# A nanobody at the helix and strand surface of a DUF6968 protein

The binder covers a patch where helices lie beside a strand on a DUF6968 domain-containing protein from Lysobacter. Nonpolar side chains on this surface are bordered by polar and charged ones.

Target sequence: MWLAERRLRRVAADGSVATVRVRIGQPRTHRDDCVCAVELDSGSGPASRHEIHGVDAWQAIVLAMGFARAMLQAQLRQGHRLLWPDDDEPYALDDLFPSAK

Starting nanobody (VHH): EVQLVESGGGVVQPGGSLRLSCAASGFTFDFDPMYWYRQAAGIERELIAYIVSESATYYVDSVKGRFTISRDNSENTMYLQMNSLRAEDTGLYYCARAKEADFYGSPRASHMDHWGQGTLVTVSS

All structures and binding effects described here are computed, not measured. Numbering is sequential along each chain and follows no antibody scheme. Each design makes swaps in the template, meaning the best binder so far.

## CDR3 along the target strand

Should D102P be considered a gain-of-binding swap?

Result: No, it is predicted to lose much of its binding. Binder D102 rests against target H53 and hydrogen-bonds to it, but the proline design cannot be placed reliably. Proline lacks a polar side chain and restricts the backbone, which may disturb the neighboring pairing between CDR3 and the target strand.

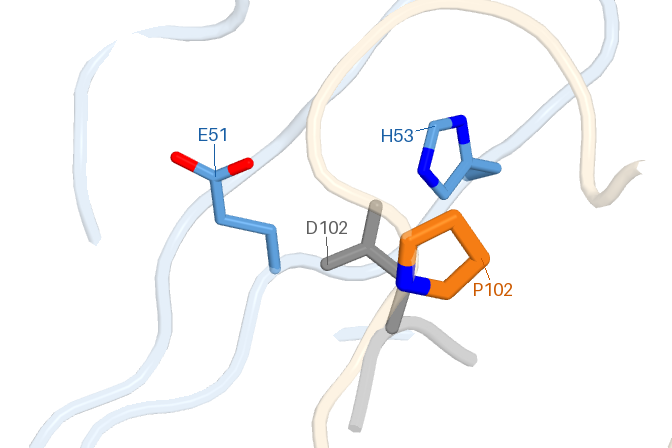
D102P, with the old side chain in gray, the new one in orange, and target E51 and H53 in blue. These views use one predicted model apiece and draw its polar contacts as dashes; the description keeps to bonds found in a majority of the models.

Relative to the template, is the Y104Q design a tighter or a looser binder?

Result: Far looser, by prediction. Binder Y104 lies against target H53, and with glutamine no dependable complex emerges. A flexible amide probably cannot replace the broad surface of the ring.

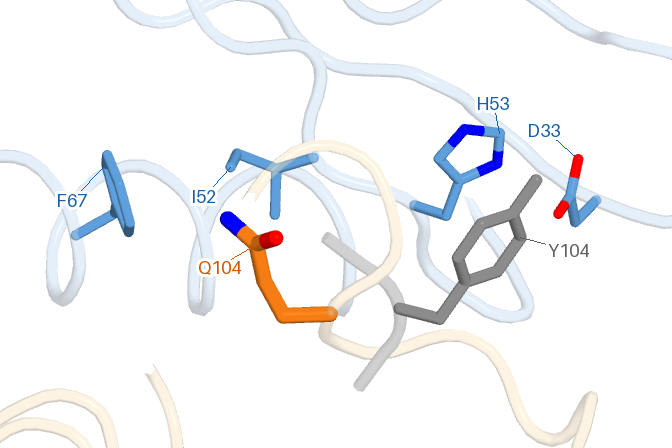
Y104Q beside target D33, I52, H53 and F67.

Would D102H make the binder better?

Result: Probably, yes, by a large predicted margin, and this design becomes the template. Binder D102 puts a negative charge near target E51. Histidine keeps the packing and hydrogen bond with target H53 and also settles against E51, plausibly trading repulsion for contact. Nearby, binder A101 gains packing with target H50 and a backbone hydrogen bond to E51, while binder S106 gains a hydrogen bond to target Q59.

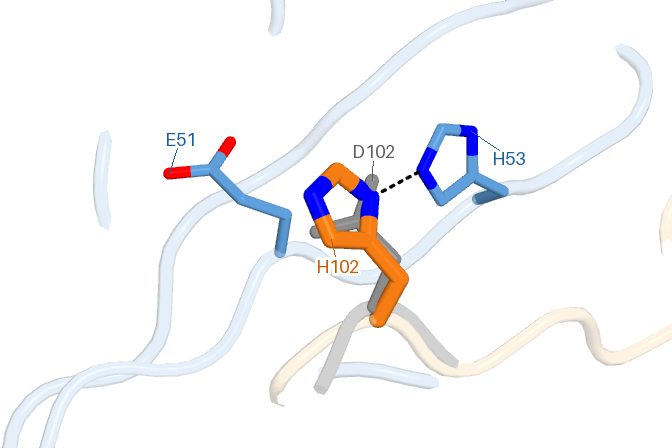
D102H beside target E51 and H53.

## The loops across the helices and strand

Do S53D and A101G together make this a weaker binder?

Result: No, a stronger one is predicted, and both swaps join the template. In CDR2, S53 only grazes target A70, whereas D53 packs against it and forms a salt bridge with target R77. In CDR3, G101 gives up alanine's contact with target H50 but keeps the backbone bond to E51. The new CDR2 contacts may help, though neither swap can be credited alone.

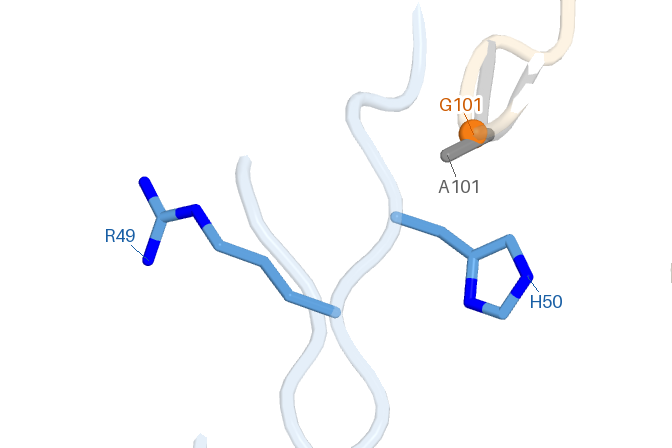
A101G beside target R49 and H50.

Where does the P33L design stand relative to the template?

Result: Far behind in predicted binding. In CDR1, leucine presses on target F67, which proline only brushes. However, binder F31 loses its contact with target A70, binder D53 its salt bridge to target R77, and binder H102 its packing with target H53. Proline may hold a loop shape that seats the wider interface.

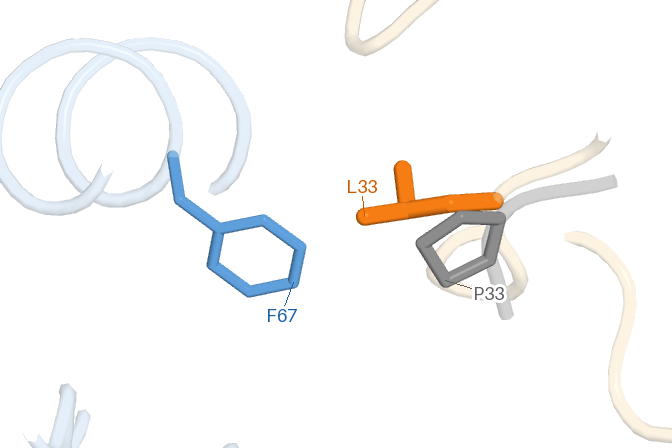
P33L beside target F67.

Does S106I count as a gain-of-binding swap?

Result: No, it loses predicted binding. Binder S106 hydrogen-bonds to target Q59, while isoleucine instead leans on target V55 and Q59. The added nonpolar contact apparently does not repay the loss of the hydroxyl's bond.

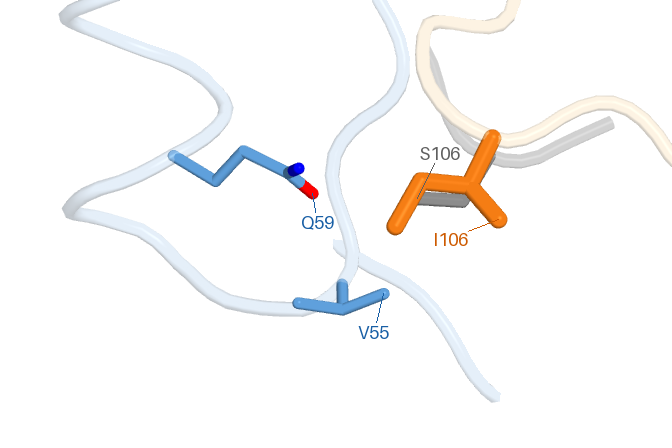
S106I beside target V55 and Q59.

Does the F31Y design bind more tightly or more loosely than the template?

Result: More tightly, as modelled, and F31Y is carried forward. Binder F31 contacts target A70, M71 and A74 and has a backbone hydrogen bond with target H50. Tyrosine keeps those helix contacts, packs against H50 in place of that bond, and reaches target F67, which binder P33 now also rests on. The longer, polar-tipped side chain may better span the space between helix and strand.

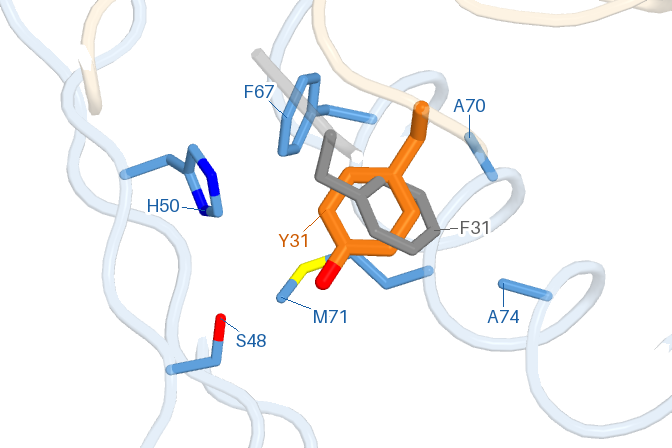
F31Y among target S48, H50, F67, A70, M71 and A74.

Would S55E with F103W improve the binder?

Result: Probably not; predicted binding looks far worse. Binder position 55 trades a hydrogen bond with target R69 for a salt bridge. Binder W103, like F103, pairs its backbone with target E51 and H53 and touches target I52, L63 and F67. These contacts do not explain the drop. The larger ring may fit poorly, but neither swap is tested alone.

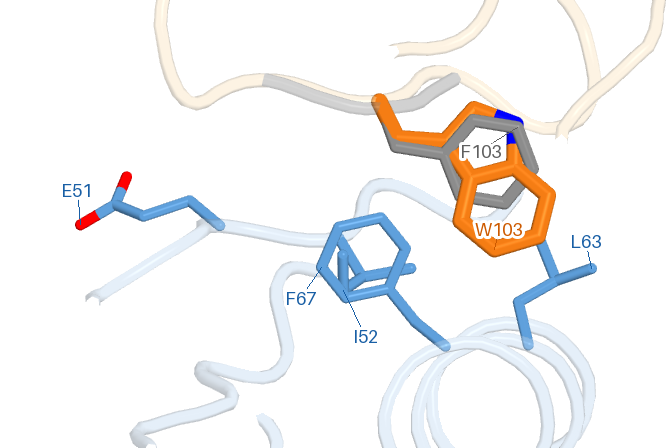
F103W among target E51, I52, L63 and F67.

## CDR1 and CDR2 on the helical face

Does D53V make this a weaker binder?

Result: Yes, far weaker in the prediction. Binder D53 and V53 both sit against target A70, and the current template no longer shows the salt bridge from D53 to target R77, so the contacts leave the loss unexplained. An acidic group may simply suit the positively charged surroundings better than a branched nonpolar one.

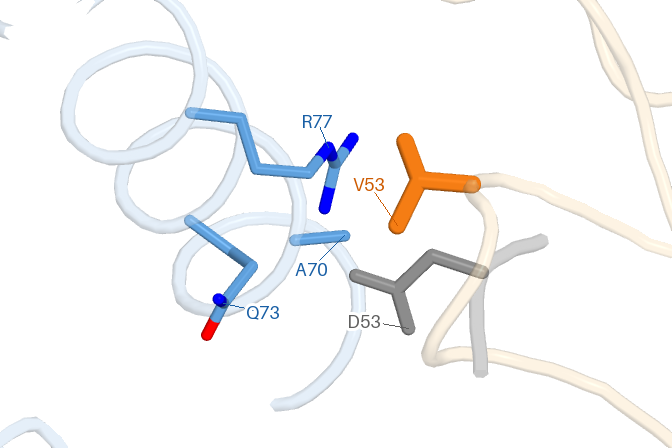
D53V beside target A70, Q73 and R77.

Where does a design with Y31L and V52I stand against the template?

Result: About level in predicted binding, so the template stays. Binder L31 keeps target A70, M71 and A74 but loses H50 and F67, and binder P33 also slips off F67. Binder position 52 touches target F67 with either side chain. The remaining nonpolar contacts may suffice, or the swaps may offset each other.

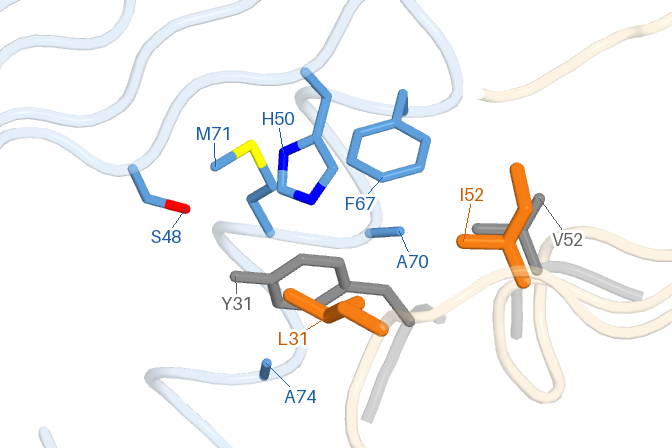
Y31L and V52I among target S48, H50, F67, A70, M71 and A74.

Should D30I with V52L be considered a gain-of-binding design?

Result: No, it is expected to lose binding. Binder D30 rests on target A74, whereas isoleucine only skims A74 and Q78. Binder L52 keeps valine's contact with target F67 and adds A70, but binder P33 loses F67. CDR1 may be displaced, through either swap or both.

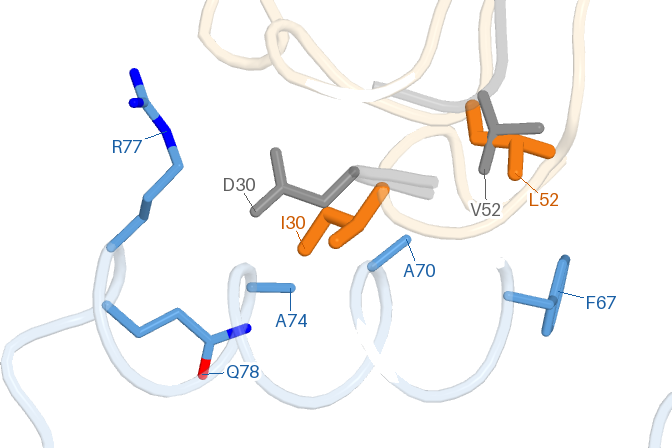
V52L and D30I among target F67, A70, A74, R77 and Q78.

Is the E54D design tighter or looser than the template?

Result: Neither; predicted affinity about matches, and the template stays. Binder E54 forms a salt bridge with target R77, while the shorter aspartate makes no lasting contact. That bridge seems to add little, at least while the negative charge remains.

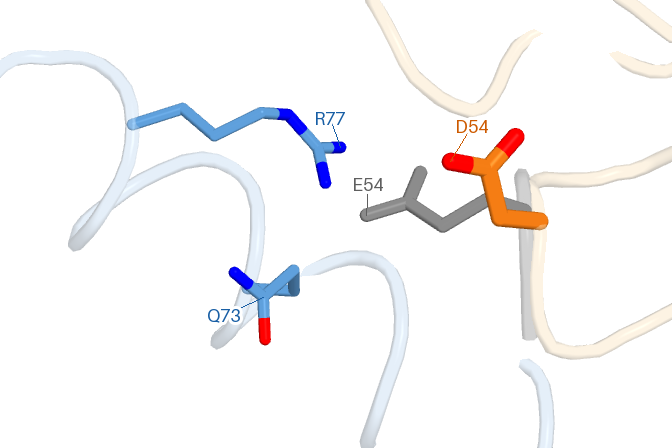
E54D beside target Q73 and R77.

Would E54W make the binder better?

Result: Probably not; computed binding looks worse. Tryptophan replaces the salt bridge to target R77 with a glancing touch. Since aspartate loses the same bridge without penalty, the likelier cause is the missing charge or the added bulk.

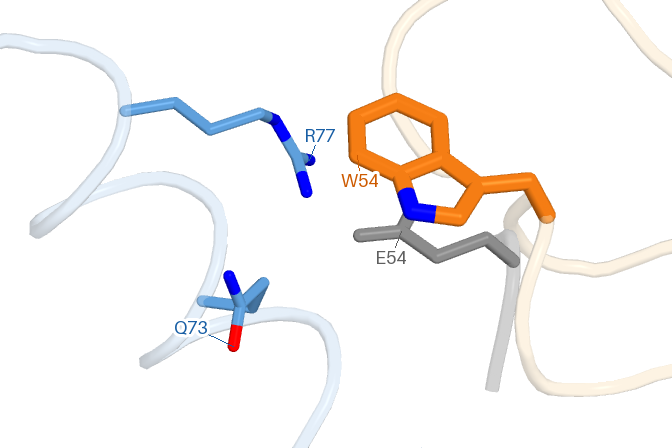
E54W beside target Q73 and R77.

## The center of the interface and its rim

Do D53V and F103K together weaken the binder?

Result: Yes, it is predicted to be far weaker. In the template, binder D53 touches target A70, and binder F103 lies against target I52, L63 and F67. The new design has no reliable placement. Burying a lysine charge in that nonpolar patch would probably be costly, but D53V is already very damaging alone, so lysine's share is unknown.

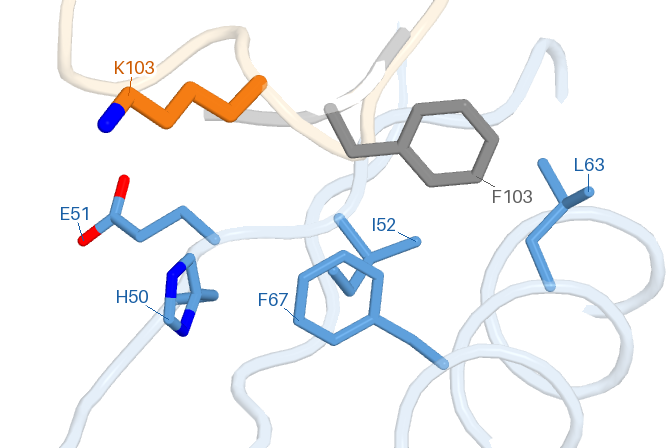
F103K, laid onto the earlier design's pose, among target H50, E51, I52, L63 and F67.

Where does a design with G105R and R108Q stand relative to the template?

Result: Far behind in expected binding. Binder G105 makes a backbone hydrogen bond with target H53, and binder R108 forms a salt bridge with target D32. After the swaps, the binding geometry is uncertain. Arginine may crowd the strand where glycine fits, and glutamine lacks the charge to pair with D32; either could contribute.

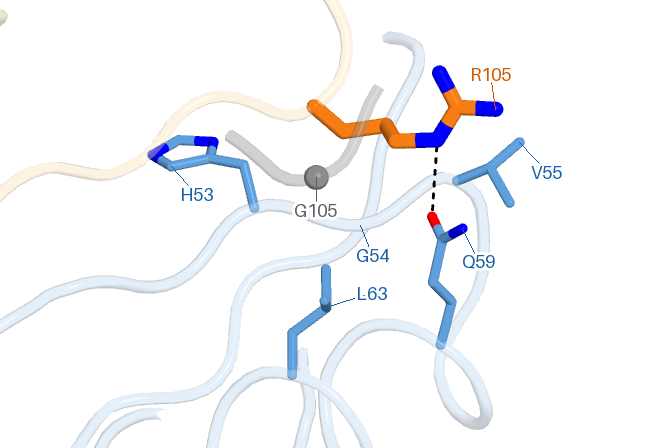
G105R among target H53, G54, V55, Q59 and L63.

Is D30G with Y50V a gain-of-binding design?

Result: No, a large loss is predicted. Binder G30 gives up packing with target A74 and only brushes R77, while binder V50 loses tyrosine's faint contact with target L63. The hydrogen bond from binder S106 to target Q59 also disappears, suggesting that the pair disturbs how the loops are supported.

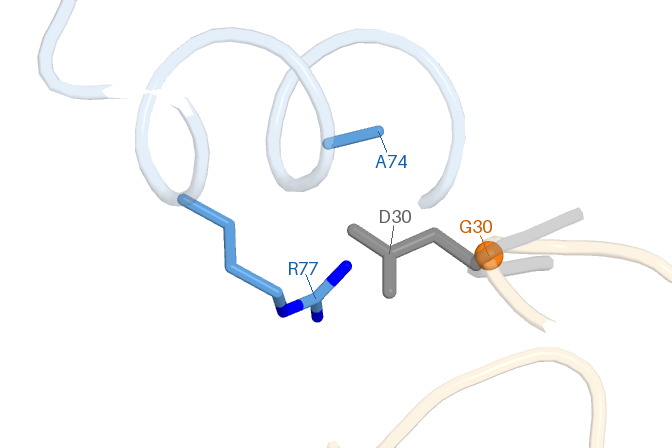
D30G beside target A74 and R77.

With Y31L and S55G, is the binder tighter or looser than the template?

Result: Neither; modelled affinity is about the same, and neither swap is kept. Binder L31 again holds target A70, M71 and A74 without H50 or F67, and binder P33 loses F67. Glycine removes the hydrogen bond from binder S55 to target R69. Those contacts appear dispensable in this combination.

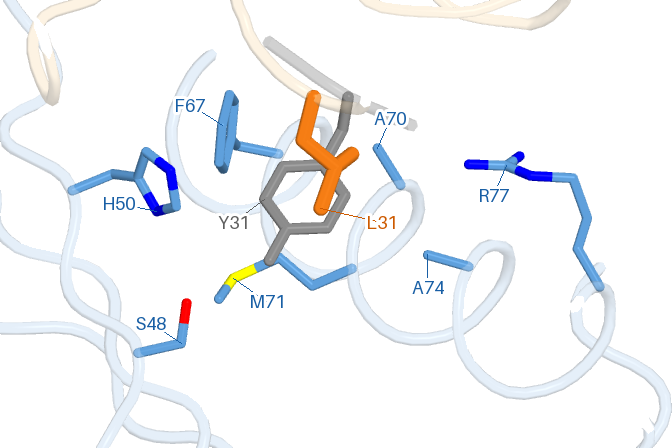
Y31L among target S48, H50, F67, A70, M71, A74 and R77.

Would S55Q improve the binder?

Result: Probably not; predicted binding looks unchanged, and the template keeps serine. Glutamine makes only slight contact with target R69 where serine forms a hydrogen bond, which again suggests that this bond matters little.

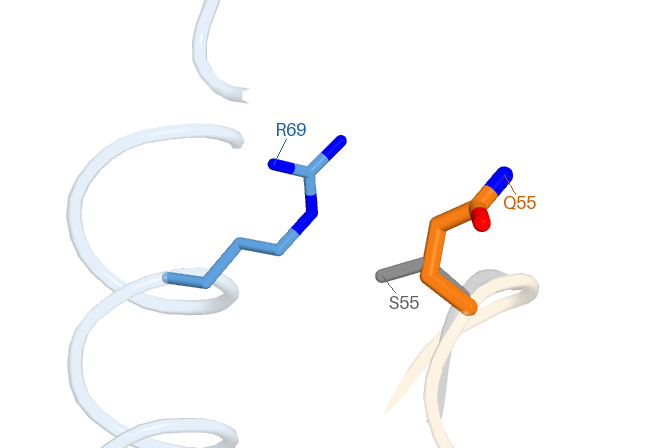
S55Q beside target R69.

Do E54D and H102R make this a weaker binder?

Result: Yes, weaker by prediction. Binder D54 loses the salt bridge to target R77. Binder R102 scarcely reaches target E51 and H53, giving up histidine's packing and hydrogen bond. Because E54D alone is neutral, H102R is the likelier cause, implying that a positive charge near E51 is no substitute for a close fit.

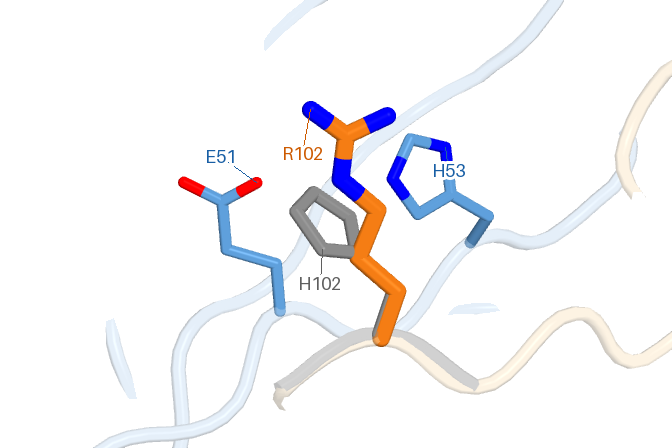
H102R beside target E51 and H53.

## The whole interface

The best design carries F31Y, S53D, A101G and D102H. It is predicted to bind far better than the start, and its interface is modelled with confidence.

Final sequence: EVQLVESGGGVVQPGGSLRLSCAASGFTFDYDPMYWYRQAAGIERELIAYIVDESATYYVDSVKGRFTISRDNSENTMYLQMNSLRAEDTGLYYCARAKEGHFYGSPRASHMDHWGQGTLVTVSS

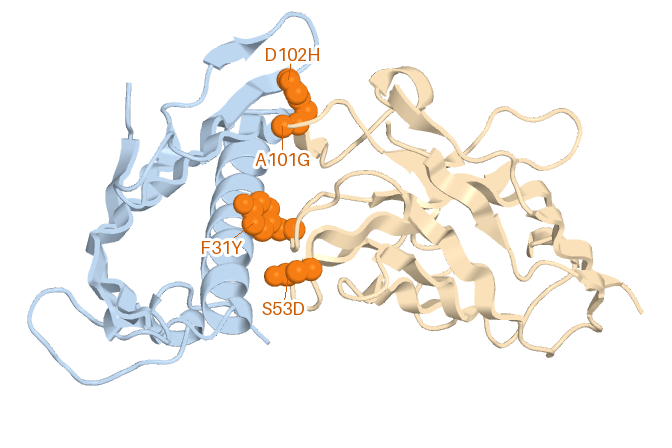
The final complex, with the target in pale blue, the binder in pale orange, and side chains that differ from the start as orange spheres.

Along the target strand, the predictions favor a CDR3 whose backbone pairs with target E51 and H53 through binder positions 101, 103 and 105. They prefer histidine at 102 to aspartate, proline or probably arginine, tyrosine at 104 to glutamine, and a hydrogen-bonding serine at 106 to isoleucine. Binder F103 on the nonpolar patch, the small G105 and the charged R108 are best retained, though the evidence for each comes from paired swaps.

On the helical face, the predictions favor tyrosine over phenylalanine at binder position 31, with leucine tolerated in the pairs tried. They also favor proline at 33, aspartate at 53 and an acidic residue at 54. Paired swaps give weaker support for keeping binder D30 and Y50, and valine or isoleucine at 52, while position 55 can do without its hydrogen bond. The main thing to avoid is trading a loop-shaping or well-placed polar residue for nonpolar bulk, which can add local contact and still lower predicted binding.